The starting design was a helical minibinder of 90 residues, modelled against the antitoxin HicB from Actinomycetes. Any effect on binding described here is a presumably reasonable guess from structure prediction, since neither the structures nor the outcomes were measured.

Target sequence: MNDVDRTYLVVVTREGKNWLADVPELSGAHTFSRSLSGLEQSVREVIVLAEDLPDENLAELQLDWSFDTGDRLIDATALTVRKLRARADTLAAEAAQRTADAVRLLTEHGMGVRDTAMILGISPQRVSQITGRAG

Starting design: SVEEELKEAKKEFKEVFKEYNRLNNKIIAMEAIMEGDEPPQKHIKEYGYPKEITLEEALKERKELKKRLKELAKKMRELAKELEEEEEEE

Modelled complex:
Amino acid sequence: MNDVDRTYLVVVTREGKNWLADVPELSGAHTFSRSLSGLEQSVREVIVLAEDLPDENLAELQLDWSFDTGDRLIDATALTVRKLRARADTLAAEAAQRTADAVRLLTEHGMGVRDTAMILGISPQRVSQITGRAG
Amino acid sequence: SVEEELKEAKKEFKEVFKEYNRLNNKIIAMEAIMEGDEPPQKHIKEYGYPKEITLEEALKERKELKKRLKELAKKMRELAKELEEEEEEE
């Protein structure tokens, strides 16, 4: 769905034991929870309802979390870690795709499964899974 | 007209959504109070302390408001489609 590419900003602040969320793009969408997981669920439900999306889209919503705990070091550290983890996920997906492309290229040129595996640094089982020749 | 009906449905959707959101936040506050927690002061200032309705009544009303929002959304989708068909004849 094209709408799953839409990213909603969620601004999170802390008051005592509570996390409070605001979704600036949705007027009046404020909520709170003792836990960030409960907060996330509430935010996702409000967005799905406000945008008239199927309930199946709850997990697919892209949220851009901005945390303001009142501690600059904590907030900056968390942002850095989140960015690094997102980058790592992207690189893993790219490596998997490029690996599959390489396996197909090498085997189409007549290279055997074990040789392909050794050249690319993956298991022969992984090569067979990509080509569908395990069988 | 289809345009006027669509505009009115959109207006009602926004009004019901505000009501749904106020009630939903009161329910969250009521649940926090039942667990021995205090709702945030910002929340109490925005929505008031939840006093005049039981949690059971609030949950029932929230369900009805959600149903109404889905009905309005469906009506808006149908009206938007009709408007597109009228414009295609031109």

The binder's first helix ran from the target's helical residues V46, L49 and A50 to its strand residues H30 and F32. The following loop and second helix met the target's E15, N18, L20, F32 and R34, while the third helix reached the target's L49 and D52. Every change below was made in the binder.

The first mutant was F13→Y/E35→V, both in the first helix. F13 had only grazed the target's L49 and A50, and E35 had no steady contact. According to the prediction, the pair made the binder far better at holding the target, and it became the running best. Y13 hydrogen-bonded to the backbone of target L49 and lay against target D52, while binder F17 and K18 gained contacts. V35 stayed clear of the target, so the new hydroxyl was the likelier cause, though it was not tested alone.

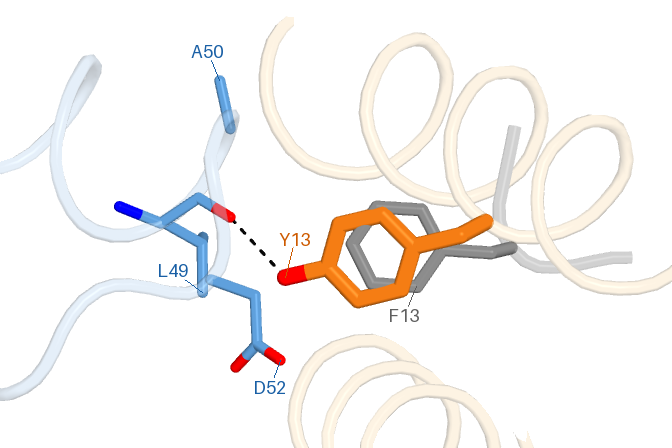
F13→Y near target L49, A50 and D52, with the old side chain gray, the new one orange and target residues blue. These views use one predicted model apiece and draw its polar contacts as dashes; the description keeps to bonds found in a majority of the models.

In N21→F/E38→K, the first-helix asparagine had hydrogen-bonded to the backbone of target G28 and H30, and the loop glutamate had bonded through its own backbone to target N18. With these changes in place, the target was predicted to be engaged far worse than by the running best. No reliable pose emerged. A phenyl ring cannot replace an amide's hydrogen bonds, which made F21 the main suspect.

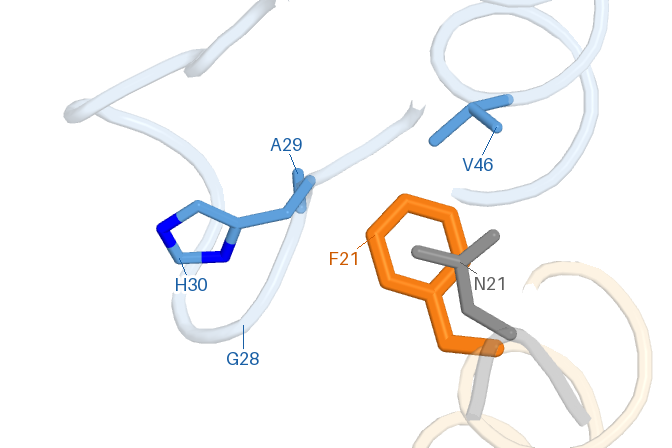
N21→F beside target G28, A29, H30 and V46.

F17→L/R77→A replaced a first-helix ring seated on target A29, V46, L49 and A50, and a third-helix arginine salt-bridged to target D52. Introducing them sharply lowered the predicted affinity. The binder could no longer be placed with confidence. Leucine may have underfilled the nonpolar patch, and alanine could not pair with the aspartate.

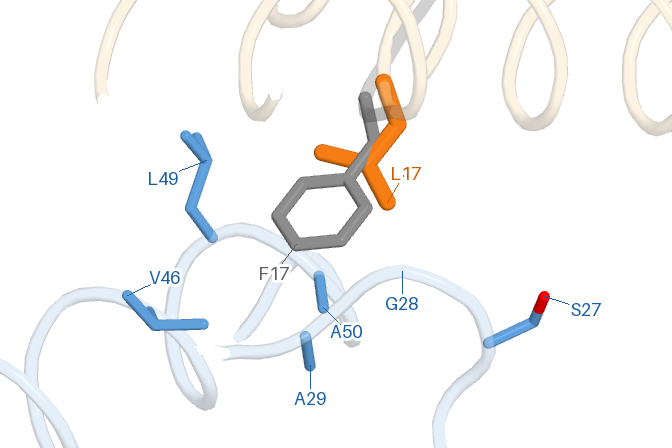
F17→L laid onto the earlier pose, with target A29, V46, L49 and A50.

Y13→R/Y20→F altered the tyrosine bonded to the backbone of target L49 and another, also in the first helix, that rested on L49. The prediction made this binder worse at holding the target. R13 bonded to the backbone of target L49 and A50 but left D52, and F20 still met L49. Binder F17 lost target L49, and binder N25 lost a bond to target H30, suggesting a less snug helix.

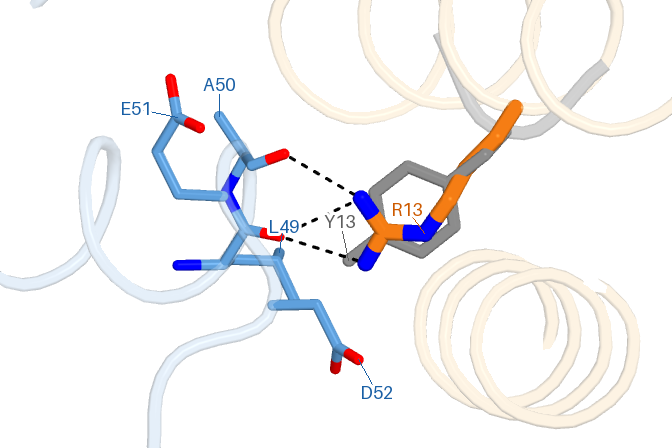
Y13→R beside target L49, A50, E51 and D52.

Y13→Q/A73→V changed the same bonded tyrosine and a third-helix alanine that brushed target D52. With both in place, the modelled engagement was far poorer than that of the running best. The pose was too uncertain to read. Glutamine may have lacked the ring's reach and surface, or branched valine may have crowded the aspartate.

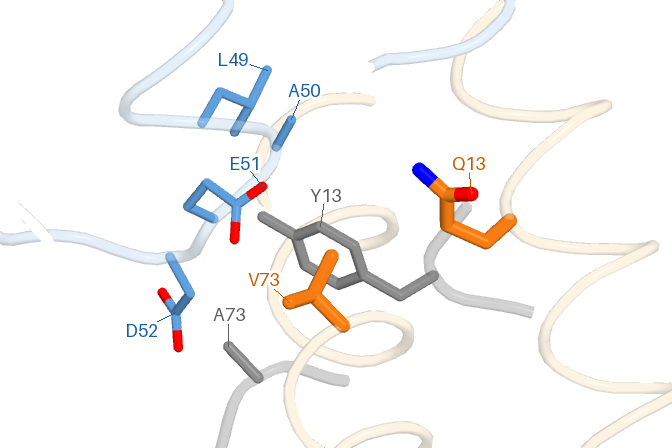
Y13→Q and A73→V near target L49, A50, E51 and D52.

E84→K reversed a third-helix charge that had no lasting contact with the target. Introducing it kept the predicted affinity about the same, and it was not retained. The lysine made no steady contact either, and was presumably too remote to matter.

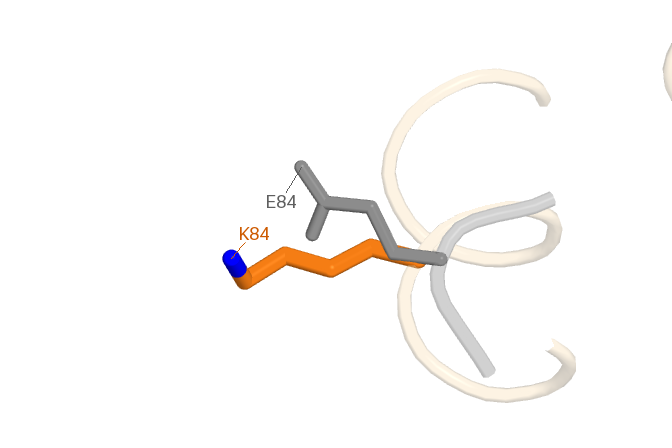
E84→K, with no target residue close enough to draw.

In P40→L/Q41→K, the loop proline had nestled among target E15, N18, L20 and F32, and the glutamine opening the second helix had bonded through its backbone to target E15. According to the prediction, this mutant held the target far worse. L40 kept only target N18 and F32, K41 lost steady contact, and binder E38, H43 and Y47 each shed interactions. Proline's rigid ring probably helped to shape this whole stretch.

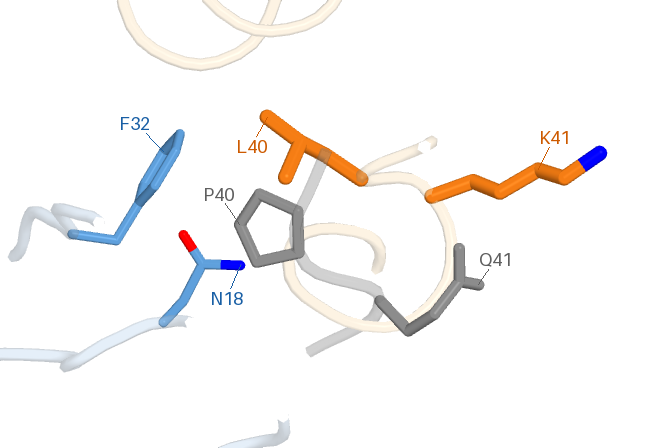
P40→L and Q41→K with target N18 and F32, the old binder laid onto the new pose.

Y47→F removed the hydroxyl from a second-helix residue that both leaned on and hydrogen-bonded to target H30. The target was then predicted to be engaged far worse than by the running best. The ring still met H30, but its bond was gone, as were binder N25's bond to H30 and binder F17's contact with target A29. In this setting the hydroxyl seemed to steady its surroundings.

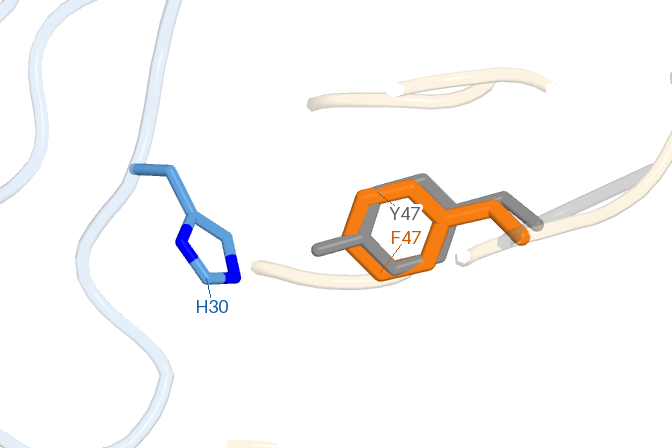
Y47→F beside target H30.

Y13→F/F17→Y moved a hydroxyl from the residue bonded to target L49 to the ring on the target's nonpolar patch. The exchange greatly lowered the computed affinity. No dependable pose remained. It gave up the hydrogen bond at position 13 and may also have buried a polar group without a partner at 17.

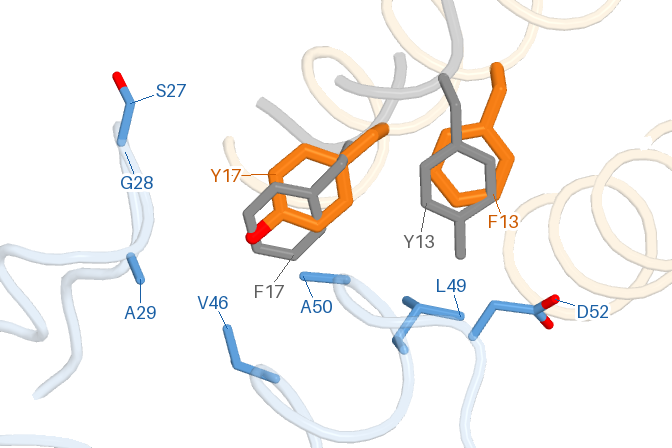
F17→Y and Y13→F near target A29, V46, L49, A50 and D52.

N21→D put a carboxylate in place of the amide bonded to the backbone of target G28 and H30. By the prediction, it made the binder far worse at holding the target. D21 scarcely reached target G28, A29 and H30, and binder K18 and N25 lost hydrogen bonds too. Aspartate has nearly the shape of asparagine but cannot donate to a backbone carbonyl, which was the likely difficulty.

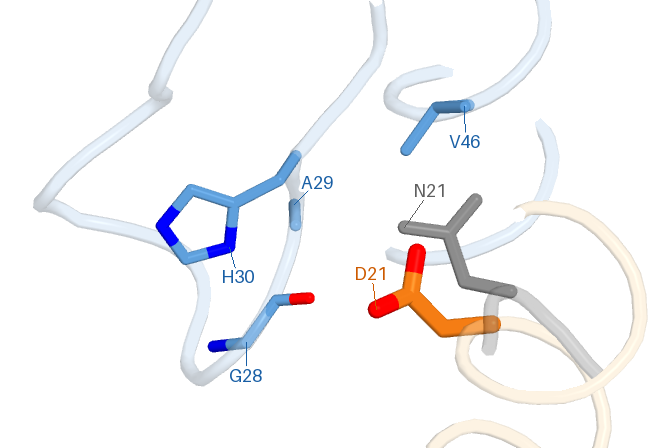
N21→D beside target G28, A29, H30 and V46.

A29→L/R77→A enlarged a first-helix alanine that lightly touched target F32 and removed the arginine paired with target D52. With these in place, predicted engagement fell far below that of the running best. L29 and binder A32 now met target F32, but the salt bridge vanished and binder F17 slipped off target A29 and V46. The leucine may have levered the helix away, although the missing arginine could also have been responsible.

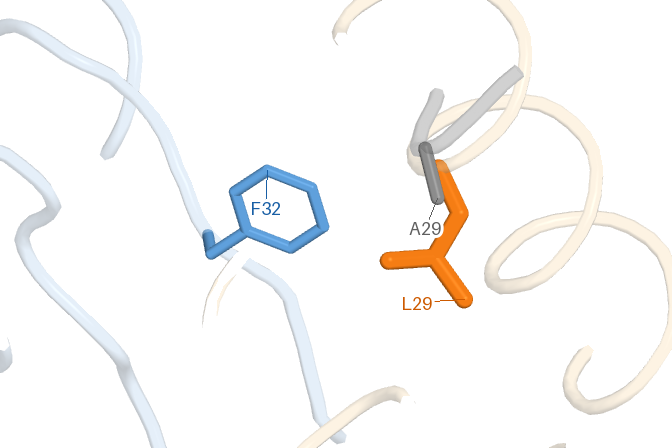
A29→L beside target F32.

K66→R/A73→F changed two third-helix residues, a lysine lying on target L49 and the alanine at the edge of target D52. Introducing them cut the predicted affinity severely. The model found no convincing placement. A large ring in alanine's space could have obstructed the fit, but the arginine's share was unknown.

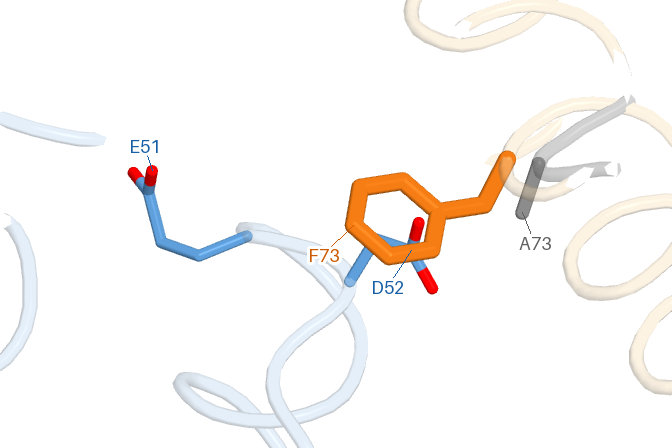
A73→F laid onto the earlier pose, with target E51 and D52.

In N25→D/L69→F, the first-helix asparagine had bonded to both backbone and side chain of target H30, and the third-helix leucine had rested on target L49. The prediction rated this mutant worse at holding the target. F69 still met L49, while D25 kept only the side-chain bond and binder H43 shifted from target F32 to H30 and D22. Loss of an amide donor was again a plausible cause.

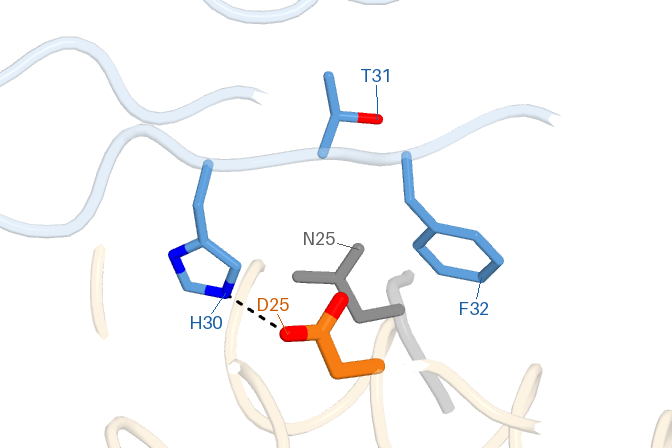
N25→D beside target H30, T31 and F32.

H43→L replaced a second-helix histidine lying against target L20, T31 and F32. With leucine in place, the target was predicted to be engaged better, and this mutant became the running best. L43 packed against target F32, and a nonpolar side chain probably suited that largely hydrophobic surface. Binder Y47 lost its hydrogen bond to target H30, so that bond alone could not explain the earlier preference for tyrosine.

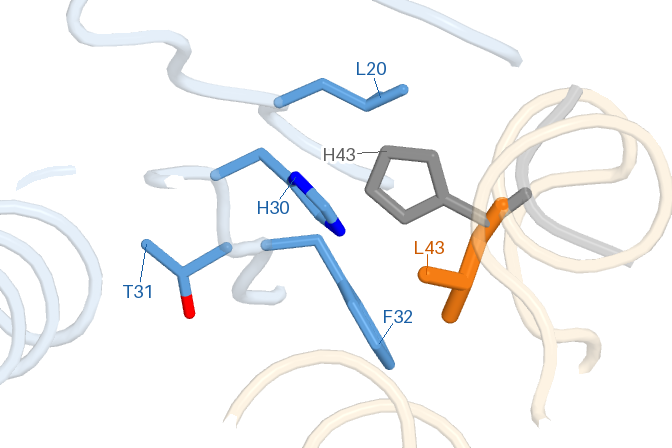
H43→L among target L20, H30, T31 and F32.

I28→K/D37→H changed a first-helix isoleucine resting on target F32 and a loop aspartate salt-bridged to target R34. Introducing the pair raised the predicted affinity, and both were carried forward. K28 still lay along F32 and added hydrogen bonds to target T31 and the backbone of F32. H37 stayed against R34 without the salt bridge. Lysine's long nonpolar stem and polar tip offered a likely explanation, though neither change was isolated.

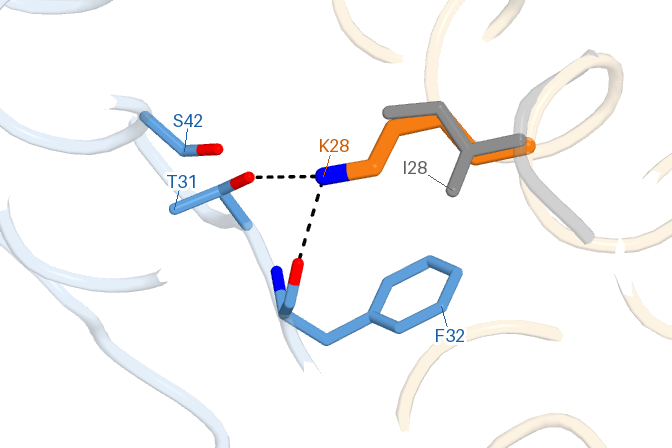
I28→K beside target T31, F32 and S42.

Q41→H altered the residue whose backbone bonded to target E15. According to the prediction, the binder held the target no better or worse, and the running best stood. H41 kept the bond, as was reasonable for a main-chain interaction.

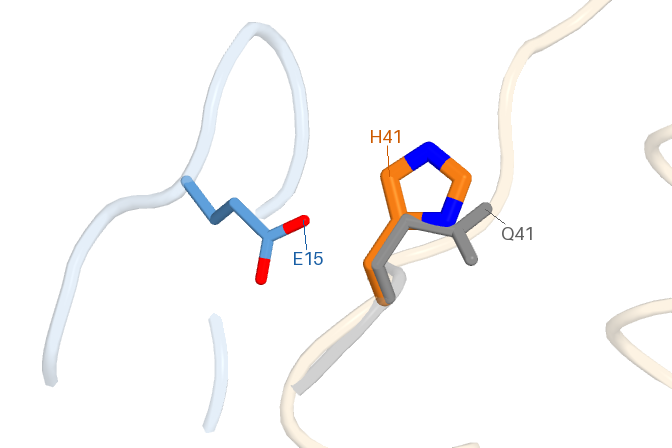
Q41→H beside target E15.

P40→F/A73→M enlarged the loop proline on target N18, L20 and F32 and the alanine near target D52. The modelled target was engaged worse than by the running best. F40 reached target E15 but left F32, and M73 pressed on D52. Binder E38 lost its bond to target N18, and binder K66 left target L49. The added bulk, or the loss of proline's rigidity, seemed to disturb neighbouring contacts.

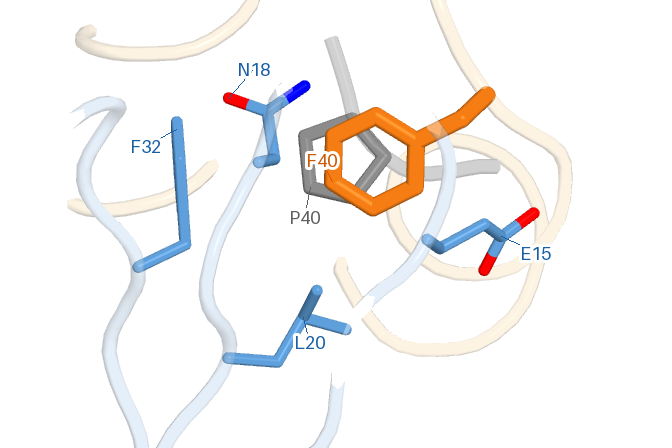
P40→F among target E15, N18, L20 and F32.

E38→D shortened the loop residue whose backbone bonded to target N18. This left the predicted affinity essentially unchanged, and it was not kept. The bond survived, suggesting that side-chain length mattered little.

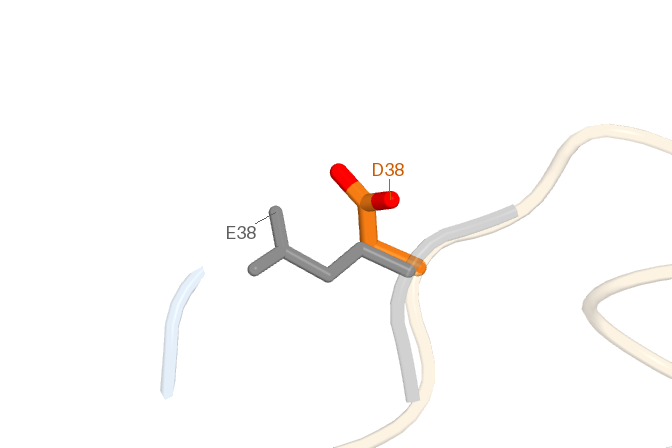
E38→D, with no target residue close enough to draw.

E38→R/L69→N reversed the charge of that same loop residue and made the leucine on target L49 polar. The prediction put this binder about level with the running best, which stayed in place. R38 kept the backbone bond, while N69 only skimmed L49 and binder K66 lost touch with it. These third-helix contacts appeared dispensable, unless the two changes offset each other.

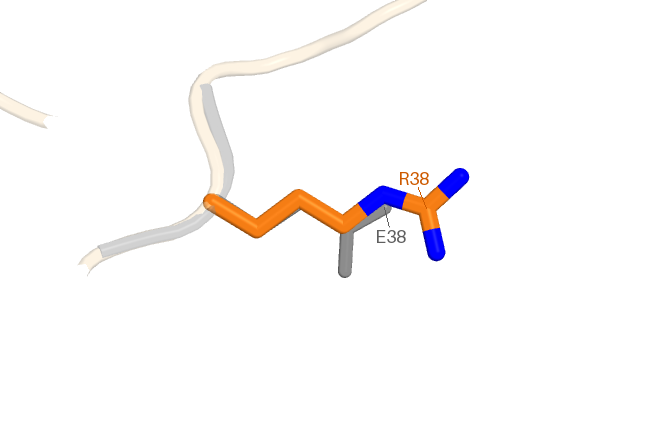
E38→R, with no target residue close enough to draw.

The best design overall carried F13→Y/I28→K/E35→V/D37→H/H43→L. It was predicted to bind far better than the starting design, with a confidently modelled interface.

Final design: SVEEELKEAKKEYKEVFKEYNRLNNKIKAMEAIMVGHEPPQKLIKEYGYPKEITLEEALKERKELKKRLKELAKKMRELAKELEEEEEEE

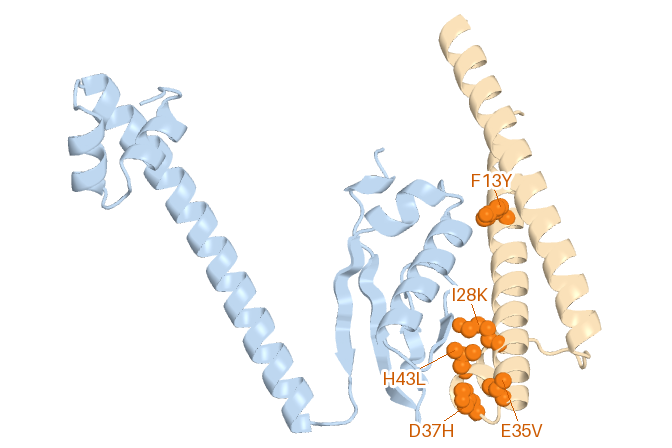
The final complex, with the target pale blue, the binder pale orange and the side chains that differed from the start as orange spheres.

The predictions favored a first helix that combined nonpolar packing with hydrogen bonds to the target's backbone. That meant phenylalanine at binder position 17 for the patch around target V46, L49 and A50, tyrosine at 13 for the backbone of target L49, and asparagines at 21 and 25 for the backbone of target G28 and H30. Around target F32 they favored leucine at binder position 43, proline at 40 and probably lysine at 28, with tyrosine at 47 against target H30. Arginine at 77 appeared worth keeping opposite target D52, although it was never changed alone.

Binder positions 38 and 41, which bonded through their main chain, accepted some substitutions, as did the remote position 84. The predictions weighed most clearly against aspartate at 21 and phenylalanine at 47. On the weaker evidence of paired changes, they also discouraged aspartate at 25, replacing the residues at 13, 17 or 40, and adding bulk at 29 or 73.